# Mutating a nanobody against bacterial gluconokinase

The target is a bacterial gluconokinase, the enzyme that phosphorylates gluconate, and the binder is a 115-residue nanobody.

Target sequence: MTPDPAHPIVILMGVSGAGKTTVGRALAERTGWAFIDADDVHPPENVAKMARGEPLTDADREPWLRALAALIDAHRARGGALVLACSALRARYRDLLRRPEVRFVFLEGDRETIRERLEARTGHYMKAGLLKSQFEALERPRHALVLDVRRSVPELVEAVVRYLENQPEDR

Starting nanobody: QVQLQESGGGLVQPGGSLRLSCAASGSKSSISYWGWYRQPPGKQREWVATIFAGGSINYADSVKGRFAISRDNAKNTVYLQMNDLKPEDTAVYYCNALEGPWLSWGQGTQVTVSS

In silico complex, binder last:
Amino acid sequence: MTPDPAHPIVILMGVSGAGKTTVGRALAERTGWAFIDADDVHPPENVAKMARGEPLTDADREPWLRALAALIDAHRARGGALVLACSALRARYRDLLRRPEVRFVFLEGDRETIRERLEARTGHYMKAGLLKSQFEALERPRHALVLDVRRSVPELVEAVVRYLENQPEDR
Amino acid sequence: QVQLQESGGGLVQPGGSLRLSCAASGSKSSISYWGWYRQPPGKQREWVATIFAGGSINYADSVKGRFAISRDNAKNTVYLQMNDLKPEDTAVYYCNALEGPWLSWGQGTQVTVSS
Repeated sequence: MTPDPAHPIVILMGVSGAGKTTVGRALAERTGWAFIDADDVHPPENVAKMARGEPLTDADREPWLRALAALIDAHRARGGALVLACSALRARYRDLLRRPEVRFVFLEGDRETIRERLEARTGHYMKAGLLKSQFEALERPRHALVLDVRRSVPELVEAVVRYLENQPEDR
Repeated sequence: QVQLQESGGGLVQPGGSLRLSCAASGSKSSISYWGWYRQPPGKQREWVATIFAGGSINYADSVKGRFAISRDNAKNTVYLQMNDLKPEDTAVYYCNALEGPWLSWGQGTQVTVSS
């Protein structure tokens, strides 16, 4: 059975501060696609842990990842094309979300670049422990478009659009 | 899993307004996500708006400035206020809601915008 026509899904991945939400909203605006920020899907318990600077465990992430997979499946089948901003730092997490229609885009920046962007955005030095844990958890994707976070938002968006236009049908 | 029922659809003239409601029953925990989607005649279902437990809201470009999503947590109900309706807004409107990892869909309510 071949799922035709399925709606494409782009997952913008990377650590907190990589620009996933900013680039994701701009990409969604450029394409007319729906936008979901995966951080909005966390249950309240996870939100509280992150607010305290505590890292989430795999057990904490399981219901969140299943929820994201359900949203992906709803969109690929019936909800239309989707831009999803999701850290997706571990290969195991990406595997749970992977579908033929899902394309990963990794917004890559080194720790210092990301830290500076977070500090400029928040106006103070917070969540440093969370940033360290995110870089420690990051397993670089093998099958993703990799983009440097230092490029402008319009440049990043157009790079993703070109990537989507040139991808073979079997994605 | 929650059960969802939409209401508030109907026939309205261009420029008119409707308010859709979607009530959840059987909820066992907080709902983290509510979405509105629509299926125009002869087309695939498309996303309209979402609201998350933390208050974050997103709209499809085609409805921004005309539609407003809101929720009443005490009633486990999401609303879609639709203003300045256009013929292209004609569709069956569906809600969905996420409770834990479980996504549930409503049965849909018809909105027809015609002179």

All structures and binding effects here are model predictions, and experiments might show something different. Residues are numbered sequentially along each chain, not by an antibody scheme.

The starting design lies along a target helix, using both its CDR loops and its framework. From CDR3, P101 meets the target's R66, L98 meets A67, and L103 rests on A70 and L71. Y33 of CDR1 also contacts L71. In the framework, Y37 hydrogen-bonds to the target's H75, W47 lies against A34 and H75, and R45 sits by R78 despite their shared charge. In CDR2, F52 and S56 engage the target's D40, while N58 hydrogen-bonds to R25.

Each design is built on and compared with the reference, meaning the best design so far.

## S32R

The binder's S32, in CDR1, only grazes the target's D40, V41 and H42. With arginine here, predicted affinity falls, and the starting design remains the reference. The variant has no reliable pose from which to read contacts. A long, charged side chain may be hard to accommodate beside V41, even with the acidic D40 nearby.

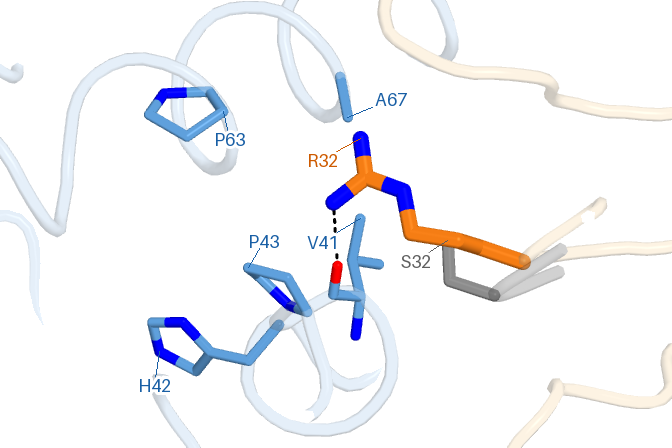
S32R beside target V41, H42, P43, P63 and A67, with the old side chain in gray, the new one in orange and target residues in blue. The close-ups each come from a single predicted structure, whose polar contacts are dashed; the text counts only contacts that most of the models share.

## Y33E

Y33 of CDR1 rests its ring on the target's L71. The glutamate variant is expected to be a much weaker binder and is set aside. Its placement on the target is uncertain. The likely problem is that a carboxylate, which is costly to remove from water, replaces an aromatic surface facing a hydrophobic residue.

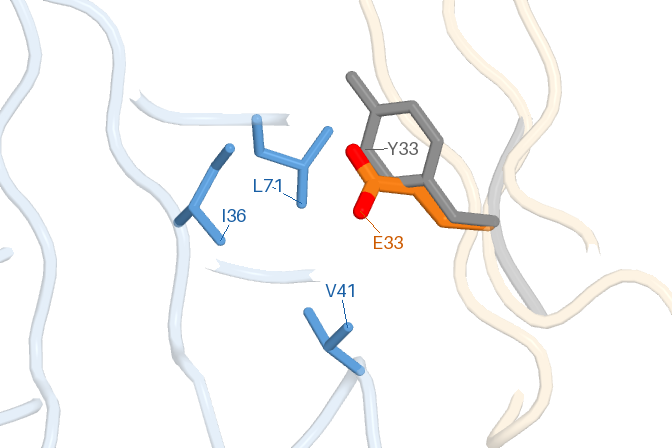
Y33E overlaid on the reference pose, with target I36, V41 and L71.

## P101A

P101 sits in CDR3 against the target's R66. Alanine brings a large rise in predicted affinity, and this design becomes the reference.

A101 keeps the contact with R66, and the differences appear elsewhere. The binder's Q44 gains a hydrogen bond to the target's D4, F52 now reaches V41, and L103 leaves A70. Proline restricts the backbone, so removing it may let CDR3 relax and the whole nanobody settle a little differently.

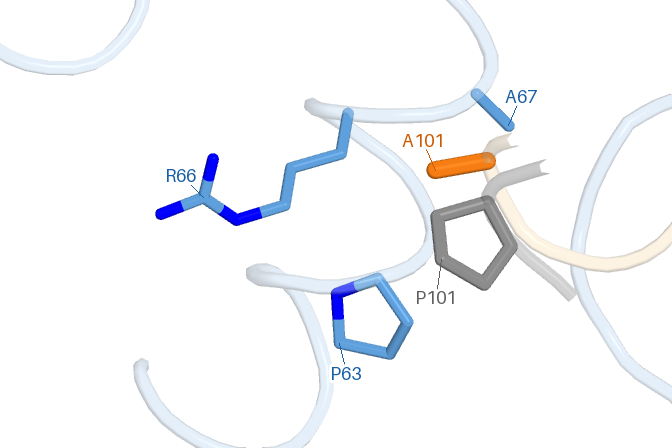
P101A with target P63, R66 and A67.

## Y33M

On the P101A background, the binder's Y33 still lies against the target's L71. Predicted affinity drops sharply with methionine, so tyrosine stays. M33 does reach L71, but the binder's L98 loses its own contact with that residue, and the hydrogen bond from Q44 to the target's D4 disappears. Hydrophobic character alone seems insufficient. A broad, rigid ring may support the neighboring packing in a way that a flexible chain cannot.

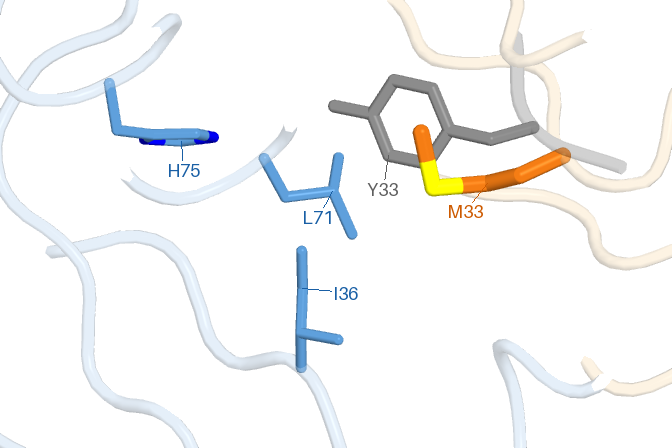
Y33M with target I36, L71 and H75.

## Y33N

This mutation puts a small polar amide in place of the ring that covers the target's L71. The result is expected to be a far weaker binder, and the reference is unchanged. No dependable pose emerges. Taken with glutamate and methionine, asparagine suggests that position 33 needs the size and flat shape of the ring.

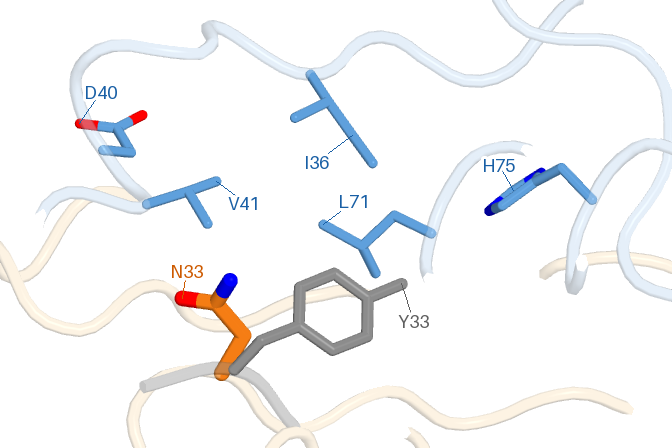
Y33N overlaid on the reference pose, with target I36, D40, V41, L71 and H75.

## L98M

L98 of CDR3 contacts A67 and L71 on the target helix. Methionine lowers predicted affinity substantially and is not kept. M98 touches the same residues, although the binder's Q44 loses its hydrogen bond to the target's D4. These contacts do little to explain so large an effect. Branched leucine may simply fit the helix surface more snugly.

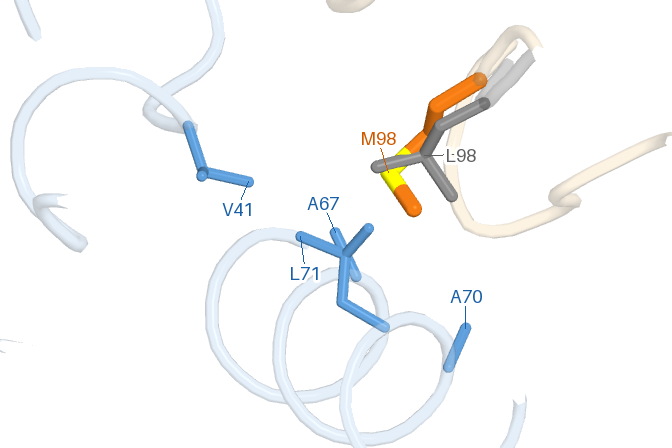
L98M with target V41, A67, A70 and L71.

## S32Y

In the reference, the binder's S32 makes only faint contact with the target's D40. With tyrosine, the design is expected to be a much weaker binder, and it is dropped.

Y32 nevertheless hydrogen-bonds to the backbone of the target's V41 and lies along V41, H42, P43 and P44. Elsewhere, the binder's L103 shifts from A74 to A70, W105 picks up A74, and Q44 loses its bond to D4. The bulky ring may gain its local contacts by pushing the rest of the nanobody out of position.

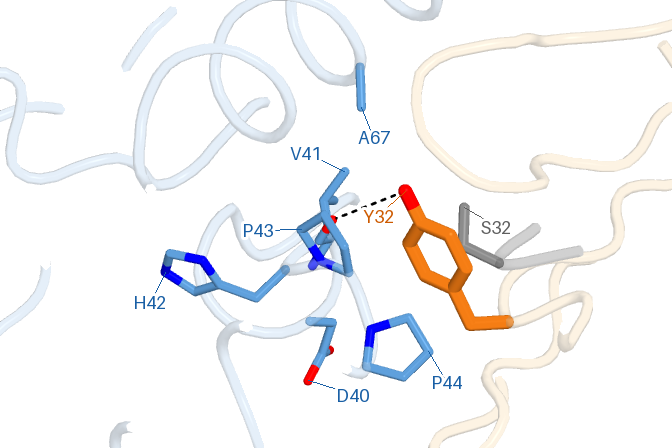
S32Y with target D40, V41, H42, P43, P44 and A67.

## F52W

F52 of CDR2 covers a patch formed by the target's I36, D40 and V41. Predicted affinity falls steeply with tryptophan, so phenylalanine is retained. The variant cannot be placed with confidence. Its larger ring system plausibly exceeds the space available over this patch.

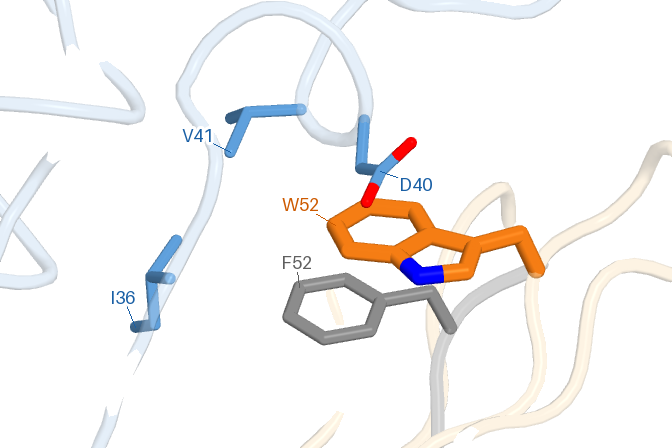
F52W with target I36, D40 and V41.

## F52I

Here isoleucine replaces the same ring over the target's I36, D40 and V41. This design is expected to be a far weaker binder than the reference and is not carried forward. Again the pose is uncertain. Isoleucine is hydrophobic, but it is shorter and branches close to the backbone, so it probably cannot span the surface that phenylalanine covers.

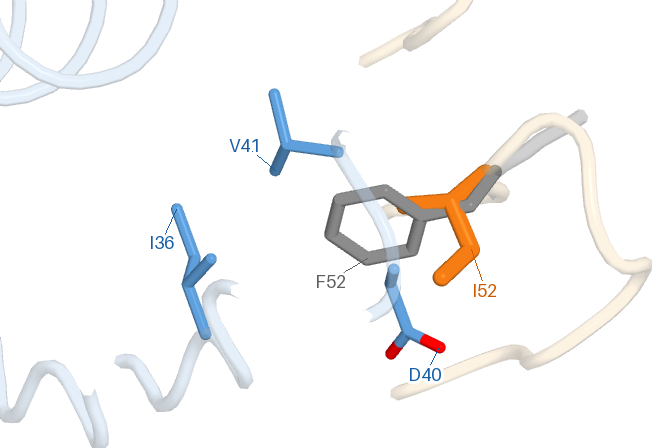
F52I overlaid on the reference pose, with target I36, D40 and V41.

## A101R

The binder's A101 rests against the target's R66. Arginine causes a large fall in predicted affinity, and alanine stays. R101 still contacts R66, but now brings a positive charge close to it. Repulsion is the likely cost, perhaps with some crowding. Of the residues tried here, the predictions favor the one that is small, neutral and free of proline's backbone constraint.

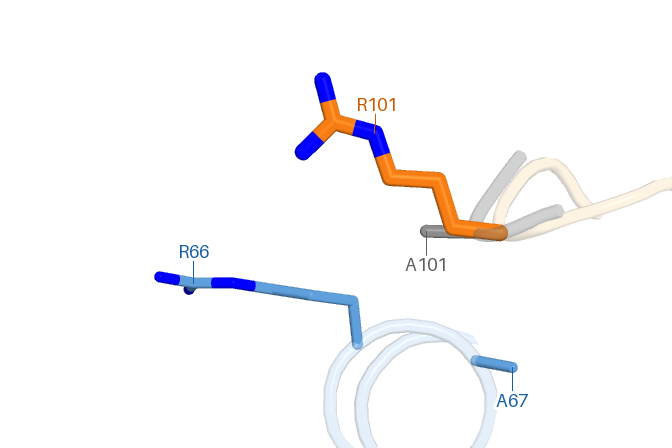
A101R with target R66 and A67.

## S56R

S56 of CDR2 hydrogen-bonds to the target's D40. The arginine variant is expected to be a stronger binder, making P101A+S56R the reference.

R56 lies against D40 and forms a salt bridge with it, while the binder's Y33 gains contact with the target's I36. The new charge is also near the target's R25, but the attraction to D40 appears to outweigh that repulsion. Unlike at position 101, arginine here has an acidic partner within reach.

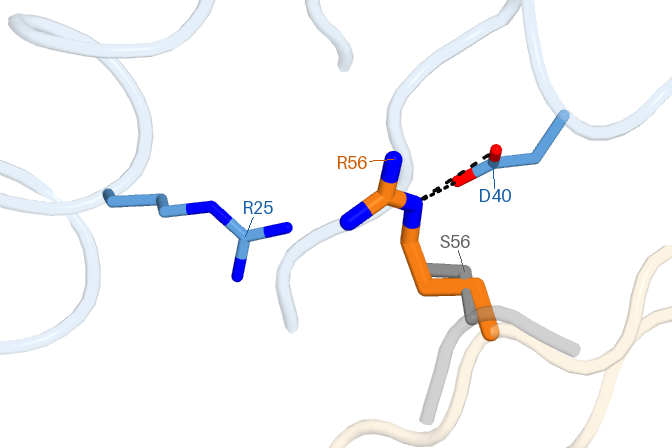
S56R with target R25 and D40.

## L103Y

L103 of CDR3 sits on L71 and A74 of the target helix. With tyrosine, predicted affinity is far lower, and the mutation is discarded.

Y103 contacts A70, D73 and A74 but no longer L71. The binder's R45 gains a hydrogen bond to the backbone of R78 and W105 reaches A74, while N58 loses its bond to the backbone of the target's F35. The ring seems too large for leucine's place, and the added contacts apparently do not make up for leaving L71.

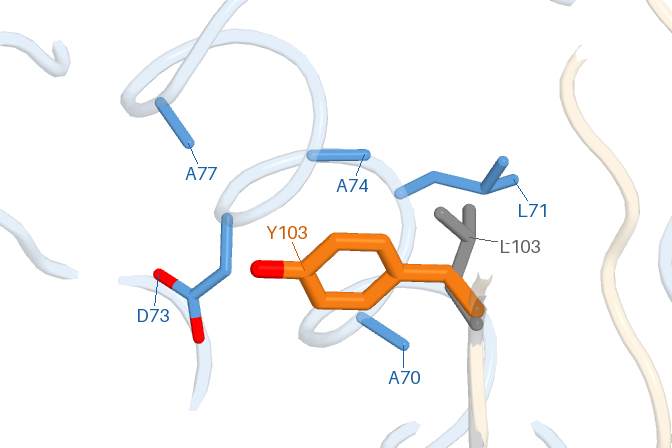
L103Y with target A70, L71, D73, A74 and A77.

## F52V

With R56 now nearby, the binder's F52 still spans the target's I36, D40 and V41. Predicted affinity falls with valine, and the reference holds. V52 keeps only the contact with D40, and the binder's N58 loses its backbone hydrogen bond to F35. The short side chain probably leaves the hydrophobic part of the patch uncovered.

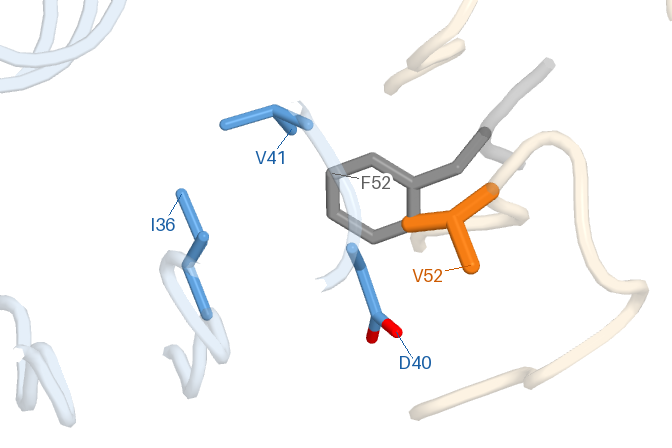
F52V with target I36, D40 and V41.

## S32L

In the current reference, the binder's S32 has no consistent contact with the target. Leucine raises predicted affinity, so P101A+S56R+S32L becomes the reference.

L32 only brushes the target's V41, H42, P43, P44 and A67, and such light contacts do not fully explain the gain. A medium-sized nonpolar side chain may suit this largely nonpolar edge without arginine's charge or tyrosine's bulk. Those residues were tried on earlier backgrounds, so the comparison is indirect.

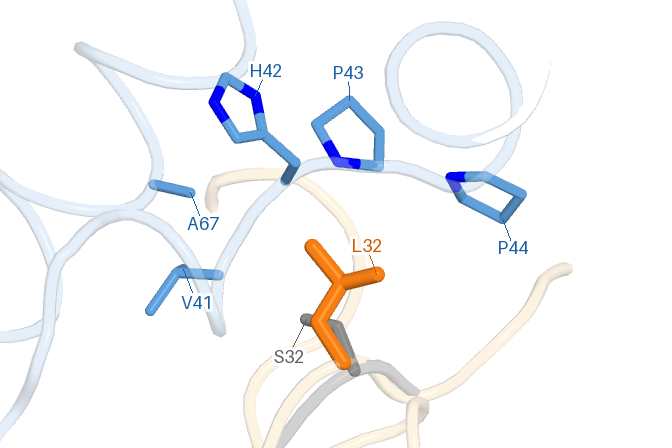
S32L with target V41, H42, P43, P44 and A67.

## F52P

Proline replaces the binder's F52, which contacts the target's I36, D40 and V41. The design is expected to be a much weaker binder and is not adopted. P52 touches D40 alone, while the binder's R56 gains a salt bridge to the target's D37. That ion pair apparently cannot offset the lost packing on I36 and V41, and proline may also distort the start of CDR2.

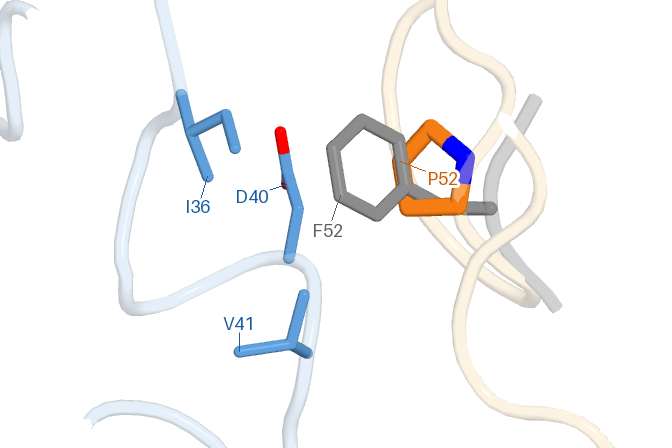
F52P with target I36, D40 and V41.

## The final design

The best design is S32L+S56R+P101A. It is expected to be a much stronger binder than the starting nanobody, and its interface is predicted with confidence.

Final nanobody: QVQLQESGGGLVQPGGSLRLSCAASGSKSSILYWGWYRQPPGKQREWVATIFAGGRINYADSVKGRFAISRDNAKNTVYLQMNDLKPEDTAVYYCNALEGAWLSWGQGTQVTVSS

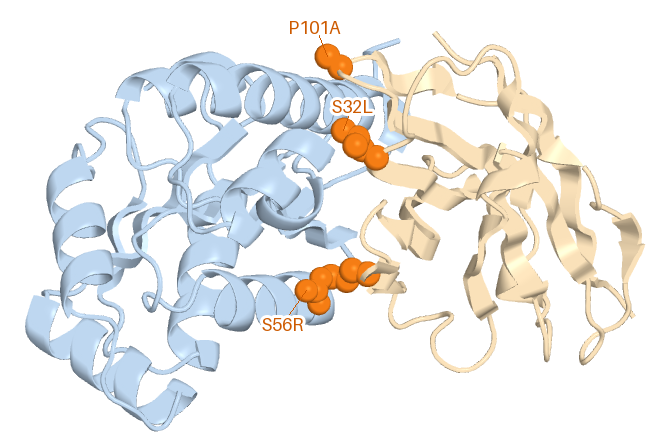
The whole final complex, with the target in pale blue, the binder in pale orange and the side chains that differ from the start as orange spheres.

## What this target wants from a binder

The predictions favor closely fitted hydrophobic packing around the target's L71, I36 and V41. On the binder, that means tyrosine at 33, phenylalanine at 52, and leucines at 98 and 103 along the helix. Every replacement tried at these positions lowers predicted affinity, including the hydrophobic ones, so shape appears to matter as well as polarity.

Around that core, the predictions favor arginine at 56 to pair with the target's D40, alanine at 101 against R66, and leucine at 32 near the V41 to P44 stretch. The framework also takes part, with Y37 on the target's H75, W47 on A34 and W105 on R78 and G79, though these positions are untested.

The changes to avoid, by these predictions, are removing the ring at 33, shrinking or enlarging the ring at 52, methionine at 98, tyrosine at 32 or 103, and arginine at 32 or 101. An extra hydrogen bond or salt bridge does not appear to pay when it comes at the expense of the existing packing.